# Antibody side chains at the surface of a YgiT-type zinc finger protein

The target was a YgiT-type zinc finger protein from the Terrabacteria group, and the sequence used may represent one domain of it. Its binding site combined a helix and the polar loop following it with a neighbouring, tryptophan-bearing strand. The binder was an antibody Fv.

Target sequence: MQRRNARQTMYDDCSFCGGRVQERLIPKVCWWGEQIVAIVDDVPTGVCDQCGEKYYKAQVLKEIEELLAQRDTRKTVCVPLAQYTPA

Starting antibody sequences: VH: EVQLQQSGPELVKPGASVKISCKASGYTFTSYPMNWVKQSPEKSLEWIGEMFTKSGQATYNQNFKAKATLTVDQSSSTAYMQLKSLTSEDSAVYYCARAVVVLGDRLHYLMDVWGTGTTVTVSS VL: DIQMTQSPASLSASVGATVTITCRTSENIYNKLAWYQQRQGKSPQLLVYAASNLADGVPSRFSGSGSGTQYSLKINSLQSEDVARYYCQHSDPYTWTFGGGTQLEIK

Folding the sequences together gives this model.
């Protein structure tokens, strides 16, 4: 029994440089105005293997919007905060 | 088509309570919060609170914490607002409105679909 | 809290005119501003989000602009169906503050 590969090509080649785009699970940082307000972890992201350009499928973006609208967060992460001070 | 159908007008006496319903259709109810907004007879708009329809938790404008209670019934895709201890100051049109986030370079929060409105009249 | 000041409070113009409604904010809101239209006896409808993005289905004669503390809604080629009350809003999910509104009439 042959199963057709409906996802034979997950992404087109990079529209910027023509490189191969492969899906990775990576975090997306979300900004509201000048504030970082969320990090969405494990986002399915097409990443160009030549230039690093990132691509998102429309359904993934919609799912992120729904998650952020409901403020559906599971944990808080702590990161160092450094203040820029001119020399 | 996304629609928010609200319950009909209420004529009530001072001191009474009222419960307004907002029935959603045309989308996945638990995907988006529901806001509630008061429109005074002078046409000012004032945010009352936001129901997070997935968790059942709500946040409130400080001015409405003693006045309003938001609840939700996920199985019927219906949000509710109860207003208690009504006075003439509570006479207004009350709207539900769907809260959404648009993801661009920055997040944008907005109320994209508004309910039909519920007129509450408190008579002495 | 951010204060939102709309002007004018009311406005009268002829069909075909260009009108501008202004919303001033007490501090920079970084384009976190929406515009709503409410026709007589109807619910508000979203016109503009993020200061300048038209909502789906909104005619191109509407446009939003501005930055910092001053924002505008412009209506080109005014139509009779544009008679409405217009509100700006600081799109802050913690406060959702509205401007006082502007009533637009046709002469």
């Amino acid at each position: 029994m042959q199963r057709r590969n409906a996802r034979q090509t997950m992404y087109d080649d990079c529209s910027f440089c023509g490189g191969r785009v492969q899906e990775r699970l990576i975090p997306k940082v979300c900004w509201w105005g000048e504030q970082i307000v969320a990090i969405v972890d494990d986002v399915p992201t097409g990443v160009c293997d030549q230039c690093g350009e990132k691509y998102y499928k429309a359904q993934v973006l919609k799912e992120i919007e729904e998650l952020l609208a409901q403020r559906d967060t599971r944990k808080t992460v702590c990161v160092p905060l450094a203040q820029y001070t001119p020399a | 088509e996304v629609q928010l159908q609200q319950s009909g007008p209420e004529l009530v006496k001072p001191g009474a309570s009222v419960k307004i319903s907002c029935k959603a259709s045309g989308y996945t109810f638990t995907s988006y919060p529901m806001n509630w907004v008061k429109q005074s007879p002078e046409k000012s708009l004032e945010w009352i609170g936001e129901m997070f329809t997935k968790s059942g938790q709500a946040t409130y404008n400080q001015n409405f914490k003693a006045k309003a209670t938001l609840t939700v019934d996920q199985s019927s895709s219906t949000a509710y607002m109860q207003l208690k201890s009504l006075t003439s100051e509570d006479s207004a049109v009350y709207y539900c409105a769907r809260a959404v986030v648009v993801l661009g370079d920055r997040l944008h929060y907005l109320m994209d679909v508004w309910g039909t409105g519920t007129t509450v009249t408190v008579s002495s | 809290d951010i204060q939102m000041t709309q002007s004018p409070a009311s406005l009268s113009a002829s069909v075909g005119a260009t009108v501008t409604i202004t919303c001033r904010t007490s501090e920079n809101i970084y384009n976190k501003l929406a515009w709503y239209q409410q026709r007589q006896g109807k619910s508000p409808q979203l016109l503009v989000y993020a200061a300048s993005n038209l909502a789906d289905g909104v005619p191109s004669r509407f446009s939003g602009s501005g930055s910092g503390t001053q924002y505008s809604l412009k209506i080109n080629s005014l139509q009779s169906e544009d008679v409405a009350r217009y509100y700006c809003q600081h799109s802050d999910p913690y406060t959702w503050t509205f401007g006082g509104g502007t009533q637009l009439e046709i002469k």

All structures and outcomes described here were computed from models of the interface rather than measured. Residues are numbered sequentially along each chain, not by an antibody numbering scheme.

In the starting model, heavy-chain CDR-H1 and CDR-H2 met the end of the target helix and the loop from Gln70 to Asp72. CDR-H3 reached across both the helix and the strand carrying target Lys28, Cys30 and Trp31, while the light chain gathered around target Trp32 and Glu34. Each design was made from the best design so far and compared with it.

## The heavy chain at the target helix, loop and strand

The first design, heavy-chain Thr30Lys + Tyr32Glu + Phe52Tyr + Leu103His, was strongly disfavored by the calculation. Heavy-chain Leu103 had rested against target Lys28, Leu61, Ile64 and Glu65, and the other three original residues had all contacted target Gln70. The variant could not be placed reliably on the target, so its contacts were unknown. A polar histidine may have suited the largely aliphatic patch poorly, and the new glutamate may have been repelled by target Glu66, but neither effect was isolated.

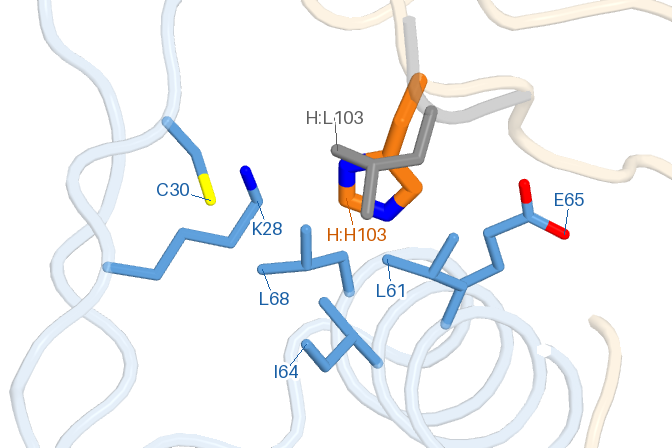
Heavy-chain Leu103His is laid onto the earlier design's pose, with the old side chain in gray, the new one in orange, and target Lys28, Cys30, Leu61, Ile64, Glu65 and Leu68 in blue. Dashes in these pictures mark polar contacts in a single prediction; the text counts only contacts that most of the models share.

Heavy-chain Tyr32Asp + Lys54Val was also strongly disfavored. The tyrosine had lain against target Glu66, while the lysine had touched target Gln70 and formed a salt bridge with Asp72. No dependable model of the new complex emerged. Adding a negative charge and removing a positive one, each beside a target carboxylate, plausibly made the two surfaces less complementary.

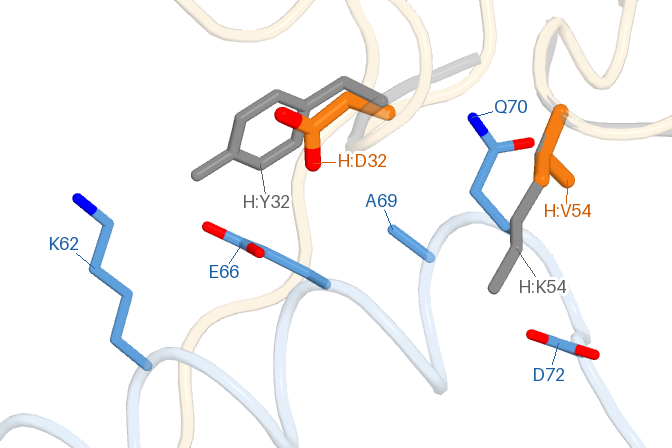
Heavy-chain Tyr32Asp + Lys54Val is overlaid on the earlier pose beside target Lys62, Glu66, Ala69, Gln70 and Asp72.

The next design carried heavy-chain Tyr32Met + Pro33Val, and the calculation disfavored it by a wide margin. The original pair had covered target Glu66, Ala69 and Gln70 at the end of the helix, and the position of their replacements was uncertain. Both new side chains were uncharged, so repulsion could not account for this result. The flat tyrosine ring or the backbone restraint of proline may have helped to shape CDR-H1 for this surface.

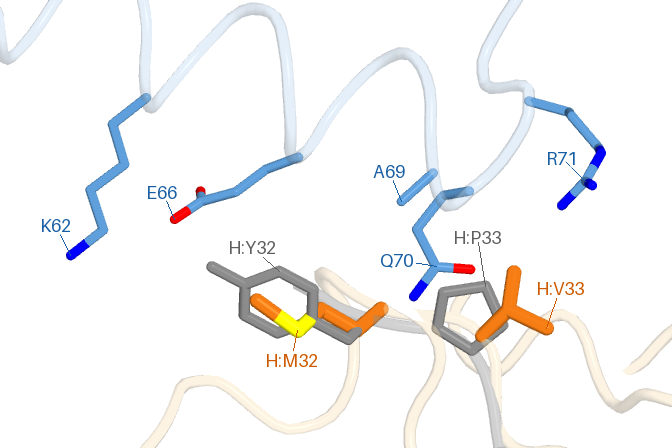
Heavy-chain Tyr32Met + Pro33Val is superimposed on the earlier pose with target Lys62, Glu66, Ala69, Gln70 and Arg71.

Combining heavy-chain Ser31Ala + Pro33Arg + Phe52Val with light-chain Tyr30Arg gave a strongly disfavored design. Heavy-chain Ser31 had hydrogen-bonded to target Glu66, heavy-chain Pro33 and Phe52 had together covered target Ala69 to Arg71, and light-chain Tyr30 had met target Glu34. The variant had no trustworthy bound arrangement. Alanine lacks the serine hydroxyl, valine offers less surface than phenylalanine, and an arginine near target Arg71 could be repelled, so several causes were possible.

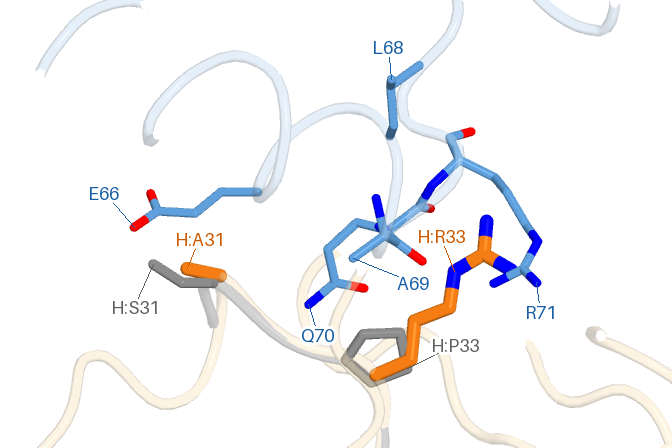
Heavy-chain Pro33Arg + Ser31Ala is laid onto the earlier pose near target Glu66, Leu68, Ala69, Gln70 and Arg71.

Heavy-chain Phe52Lys + light-chain Ser91Gly was disfavored relative to the starting design. The phenylalanine had packed against target Gln70 and Arg71, whereas the serine had only grazed target Trp32. Although the new contacts could not be assigned, exchanging an aromatic ring for a positive charge beside an arginine was a plausible cost. Glycine might also have loosened CDR-L3.

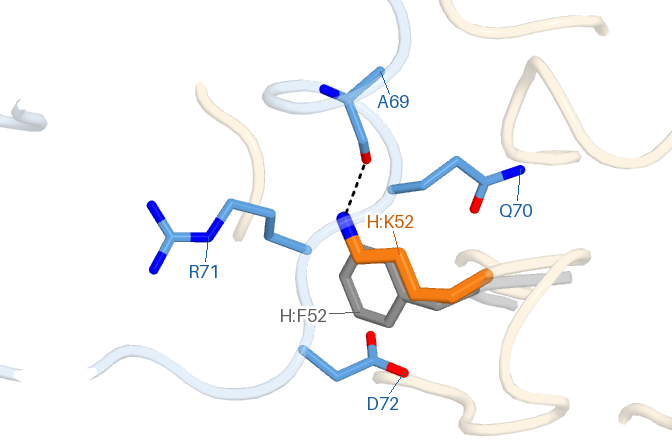
Heavy-chain Phe52Lys is shown with target Ala69, Gln70, Arg71 and Asp72.

With heavy-chain Tyr32Val + Leu107Trp, the design was again disfavored, and the starting sequence remained the best design so far. Heavy-chain Leu107 had fitted against target Cys30, Trp31 and Leu68, with a hydrogen bond between its backbone and that of target Trp31. The variant's placement was unresolved. A bulky indole may have disturbed this close backbone pairing, although the loss of the tyrosine beside target Glu66 could equally have mattered.

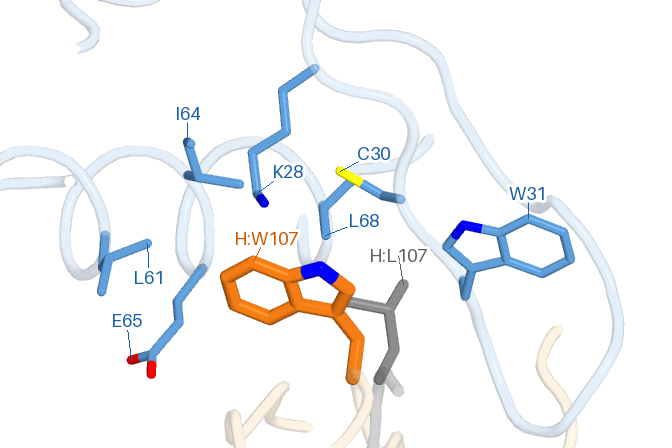
Heavy-chain Leu107Trp appears among target Lys28, Cys30, Trp31, Leu61, Ile64, Glu65 and Leu68.

## The light chain and CDR-H3 around the target tryptophans

Light-chain Tyr30Phe + Lys32Asn was strongly favored by the calculation and became the best design so far. Where the lysine had simply leaned on target Trp32, the asparagine both packed against it and formed a hydrogen bond. The phenylalanine kept the contact with target Glu34 and added Gly33.

The heavy chain adjusted too. Its Ser55 and Phe52 gained contacts with target Asp72, and its Val101 with target Glu65, while its Ser31 lost target Glu66 and its Phe52 lost target Gln70. A short, neutral amide may have suited the tryptophan better than a long, charged side chain, but the credit belonged to the two substitutions jointly.

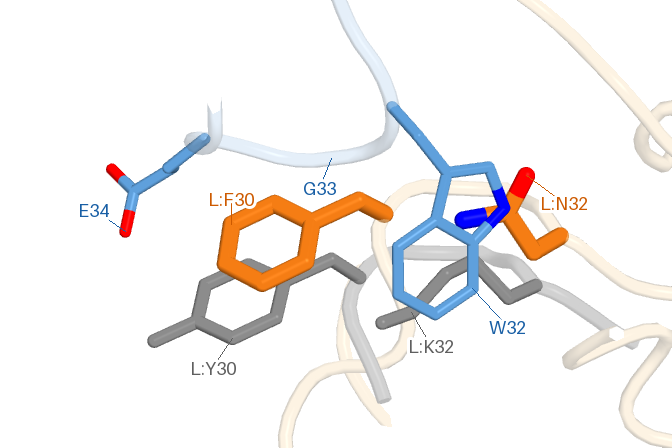
Light-chain Tyr30Phe + Lys32Asn is shown beside target Trp32, Gly33 and Glu34.

On this background, heavy-chain Arg106Leu + Leu107Tyr with light-chain Ser91Leu + Pro93Trp was heavily disfavored. Heavy-chain Arg106 had lain against target Trp31 and hydrogen-bonded to the backbone of Gly33, next to the strand pairing made by heavy-chain Leu107. Light-chain Pro93 had contacted target Trp32. The prediction did not settle on a reliable complex. Leucine cannot form a side-chain hydrogen bond, and the three enlarged residues may have crowded the target tryptophans.

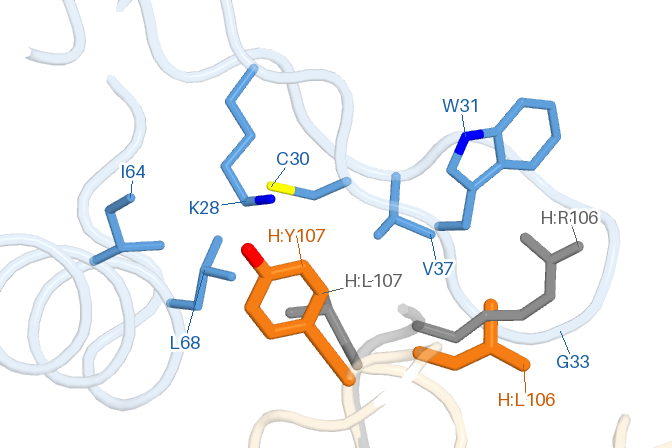
Heavy-chain Leu107Tyr + Arg106Leu is drawn with target Lys28, Cys30, Trp31, Gly33, Val37, Ile64 and Leu68.

Heavy-chain Val102Arg + light-chain Phe30Asn was favored, and both substitutions were carried forward. The valine had scarcely reached target Glu65, whereas the longer arginine formed a salt bridge with it. Light-chain Asn30 retained the contact with target Gly33 but gave up Glu34. The new charge pair was a reasonable, though unisolated, explanation for the gain, and an aromatic ring at light-chain position 30 appeared dispensable.

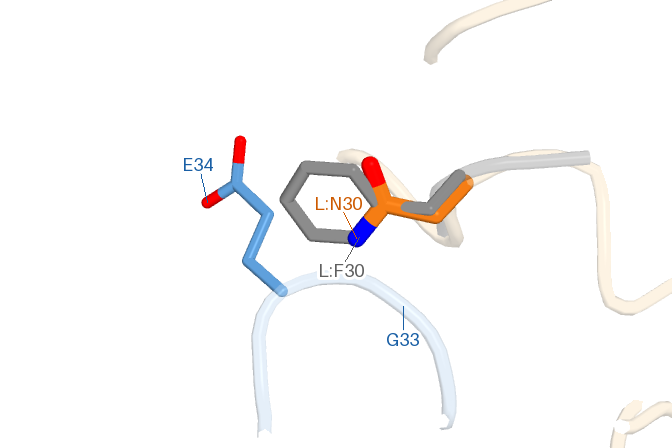
Light-chain Phe30Asn is shown next to target Gly33 and Glu34.

## The two flanks, at target Asp72 and Trp32

Heavy-chain Gln57Arg + light-chain Asp92Asn was neither favored nor disfavored to any clear degree, and the pair was not retained. The glutamine had made only marginal contact with target Asp72. Arginine formed a salt bridge there but also came close to target Arg74, so repulsion may have offset the attraction. Light-chain Asn92 lay against target Trp32 as the aspartate had. Nearby, light-chain Pro93 gained contact with target Arg71, and light-chain Ser91 lost a backbone hydrogen bond to target Trp32.

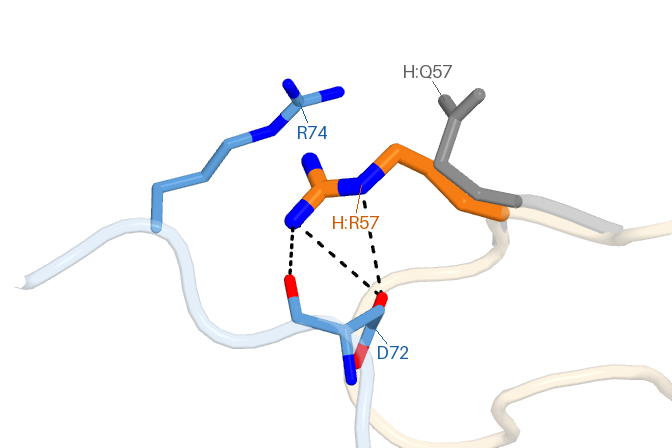
Heavy-chain Gln57Arg is shown with target Asp72 and Arg74.

Light-chain Asn32Tyr + Tyr94Leu came next, and the calculation strongly disfavored it. The new tyrosine still touched target Trp32, but hydrogen-bonded to the backbone of Gly33 instead of to the tryptophan. Light-chain position 94 had no persistent target contact before or after. Across the interface, heavy-chain Phe52 and Ser55 lost target Asp72, while heavy-chain contacts with target Glu66 and Gln70 returned. This partial return to the starting pattern suggested that the larger ring had shifted the antibody, although an indirect effect of the leucine was also possible.

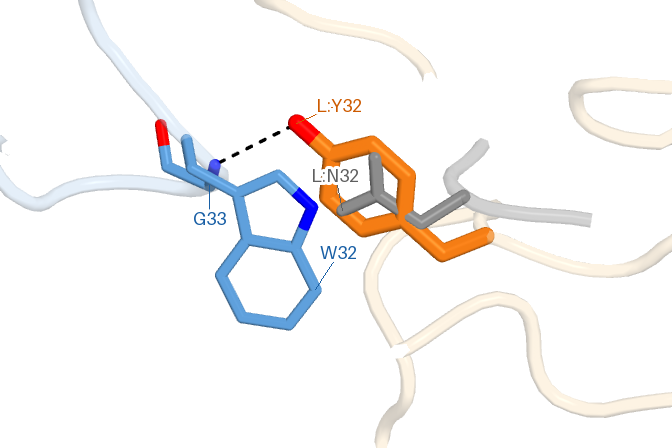
Light-chain Asn32Tyr appears beside target Trp32 and Gly33.

Heavy-chain Gln57Arg + Gly104Leu together with light-chain Asp92Asn + Tyr94Asp was favored, making this the best design so far. Heavy-chain Arg57 again formed a salt bridge with target Asp72, now without the close approach to Arg74, and light-chain Asn92 stayed against target Trp32. Heavy-chain Arg106 gained packing against target Gly33. Light-chain Pro93 exchanged a backbone hydrogen bond to target Arg71 for a packing contact, and light-chain Ser91 again lost its bond to target Trp32.

Because two of these substitutions had already proved neutral as a pair, the improvement depended on adding heavy-chain Gly104Leu, light-chain Tyr94Asp or both. Neither position touched the target consistently, so their own contacts did not explain it. An influence on loop conformation or overall charge was conceivable.

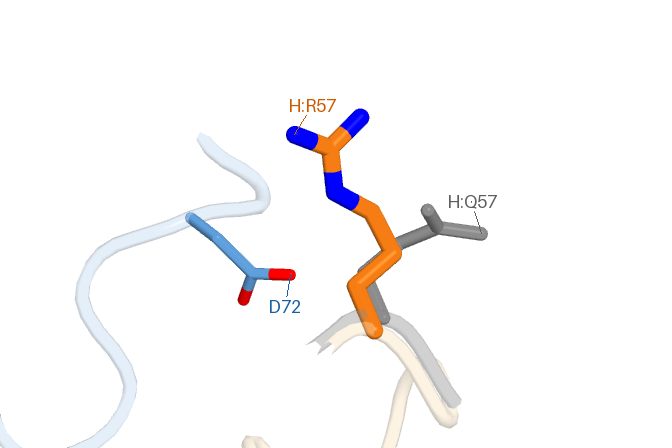
Heavy-chain Gln57Arg is drawn with target Asp72.

The design bearing heavy-chain Arg57Gln + light-chain Asn32Arg was disfavored by the calculation. Restoring glutamine removed the salt bridge to target Asp72. Light-chain Arg32 rested on target Trp32 without the hydrogen bond, much as the original lysine had, and light-chain Asn30 lost contact with target Gly33. Either substitution could have been responsible, but the result was consistent with a preference for a small amide over lysine, tyrosine or arginine at light-chain position 32.

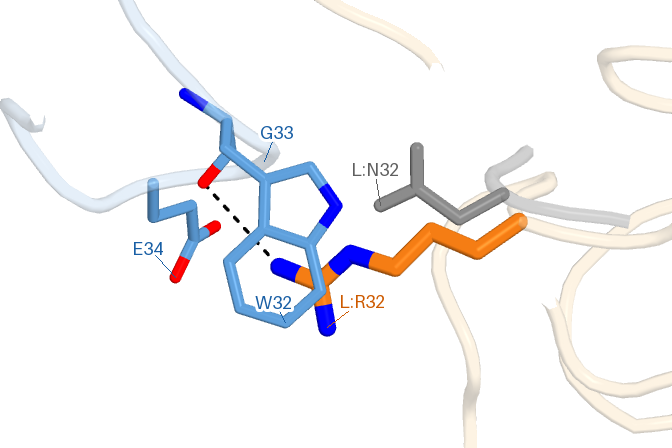
Light-chain Asn32Arg is shown near target Trp32, Gly33 and Glu34.

## Packing at target Arg71 and along the helix

Heavy-chain Phe52Tyr + Arg102Tyr + Leu103Lys, combined with light-chain Asn92Trp, was strongly disfavored. In the best design so far, heavy-chain Phe52 lay against target Arg71 and Asp72, and light-chain Asn92 against target Trp32. Heavy-chain Arg102 by then only brushed target Glu65, so its earlier salt bridge had not persisted. The variant could not be positioned with confidence. Placing a charged lysine against target Leu61 and Ile64 was one likely penalty, and the larger tryptophan or the hydroxyl added to the phenylalanine ring might have contributed.

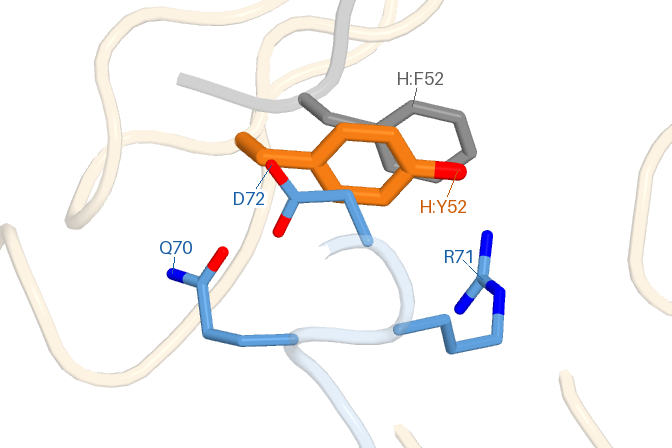
Heavy-chain Phe52Tyr appears with target Gln70, Arg71 and Asp72.

Pairing heavy-chain Phe52Ile + light-chain Pro93Thr produced a design that the calculation heavily disfavored. Both original rings had packed against target Arg71, and neither replacement did. The isoleucine contacted target Gln70 and Asp72, while the threonine barely reached target Trp32. Light-chain Asn32 also lost its hydrogen bond and packing with that tryptophan, and heavy-chain Arg106 lost packing against target Gly33. New contacts from heavy-chain Val101 and Tyr109 to the target helix, and from light-chain Ser91 to target Trp32, evidently did not compensate. The two rings may have helped to seat both chains around target Arg71.

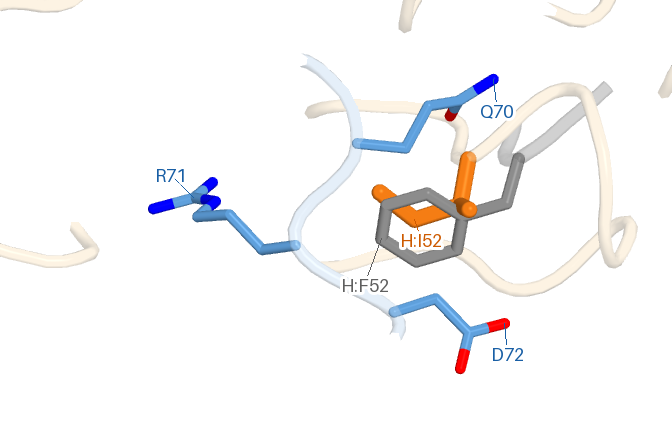
Heavy-chain Phe52Ile is shown beside target Gln70, Arg71 and Asp72.

Heavy-chain Ser31Gly + Thr53Asn + Arg102Lys + Leu103Phe was disfavored and was not carried forward. Glycine gave up the serine's hydrogen bond to target Glu66, which was present again in the parent design, and asparagine failed to reproduce the threonine's hydrogen bonding to target Gln70. Lysine, like arginine, hardly touched target Glu65. Phenylalanine preserved the leucine's contacts and added target Cys30. The lost polar contacts thus seemed the likelier cost, although the larger ring was never tested alone.

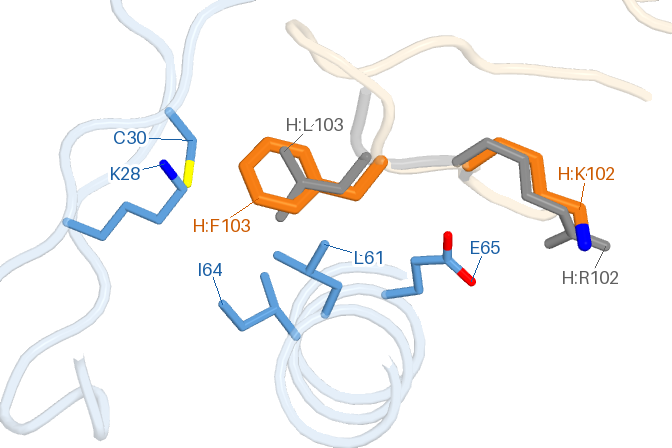
Heavy-chain Leu103Phe + Arg102Lys is drawn with target Lys28, Cys30, Leu61, Ile64 and Glu65.

## The interface as a whole

The best design overall carried heavy-chain Gln57Arg + Val102Arg + Gly104Leu and light-chain Tyr30Asn + Lys32Asn + Asp92Asn + Tyr94Asp. It was strongly favored over the starting antibody, and its interface was predicted with confidence.

Final antibody sequences: VH: EVQLQQSGPELVKPGASVKISCKASGYTFTSYPMNWVKQSPEKSLEWIGEMFTKSGRATYNQNFKAKATLTVDQSSSTAYMQLKSLTSEDSAVYYCARAVVRLLDRLHYLMDVWGTGTTVTVSS VL: DIQMTQSPASLSASVGATVTITCRTSENINNNLAWYQQRQGKSPQLLVYAASNLADGVPSRFSGSGSGTQYSLKINSLQSEDVARYYCQHSNPDTWTFGGGTQLEIK

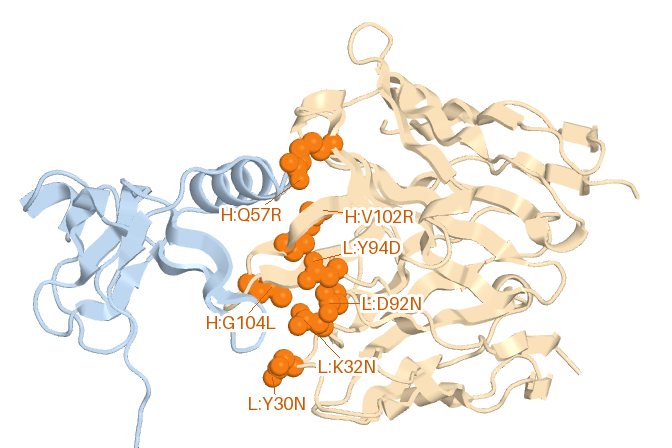
The whole final complex is shown with the target in pale blue, the antibody in pale orange, and the side chains that differ from the start as orange spheres.

The predictions favored a hydrophobic centre, with heavy-chain Val101, Leu103 and Leu107 against the target helix and strand, and heavy-chain Arg106 reaching target Trp31 and Gly33. Around target Trp32, they favored a compact hydrogen-bonding asparagine at light-chain position 32, supported by light-chain Asn92 and Pro93 and heavy-chain Tyr109.

On the other flank, the favored designs kept heavy-chain Tyr32 and Pro33 at the end of the helix and an aromatic heavy-chain Phe52 against target Arg71. In the final model, the small hydroxyl-bearing heavy-chain residues Ser31, Thr53 and Ser55 bonded to target Glu66, Gln70 and Asp72, respectively. Heavy-chain Glu50 and Arg57 supplied opposite charges for target Arg71 and Asp72.

Since substitutions were always tested in groups, preferences at single positions remained inferences. Taken together, the predictions argued against polar or charged residues at heavy-chain position 103, large aromatics at heavy-chain position 107, long or bulky side chains at light-chain position 32, and replacement of heavy-chain Tyr32, Pro33 and Phe52 or light-chain Pro93. They favored preserving the close-fitting centre while adjusting hydrogen bonds and charge at its edges.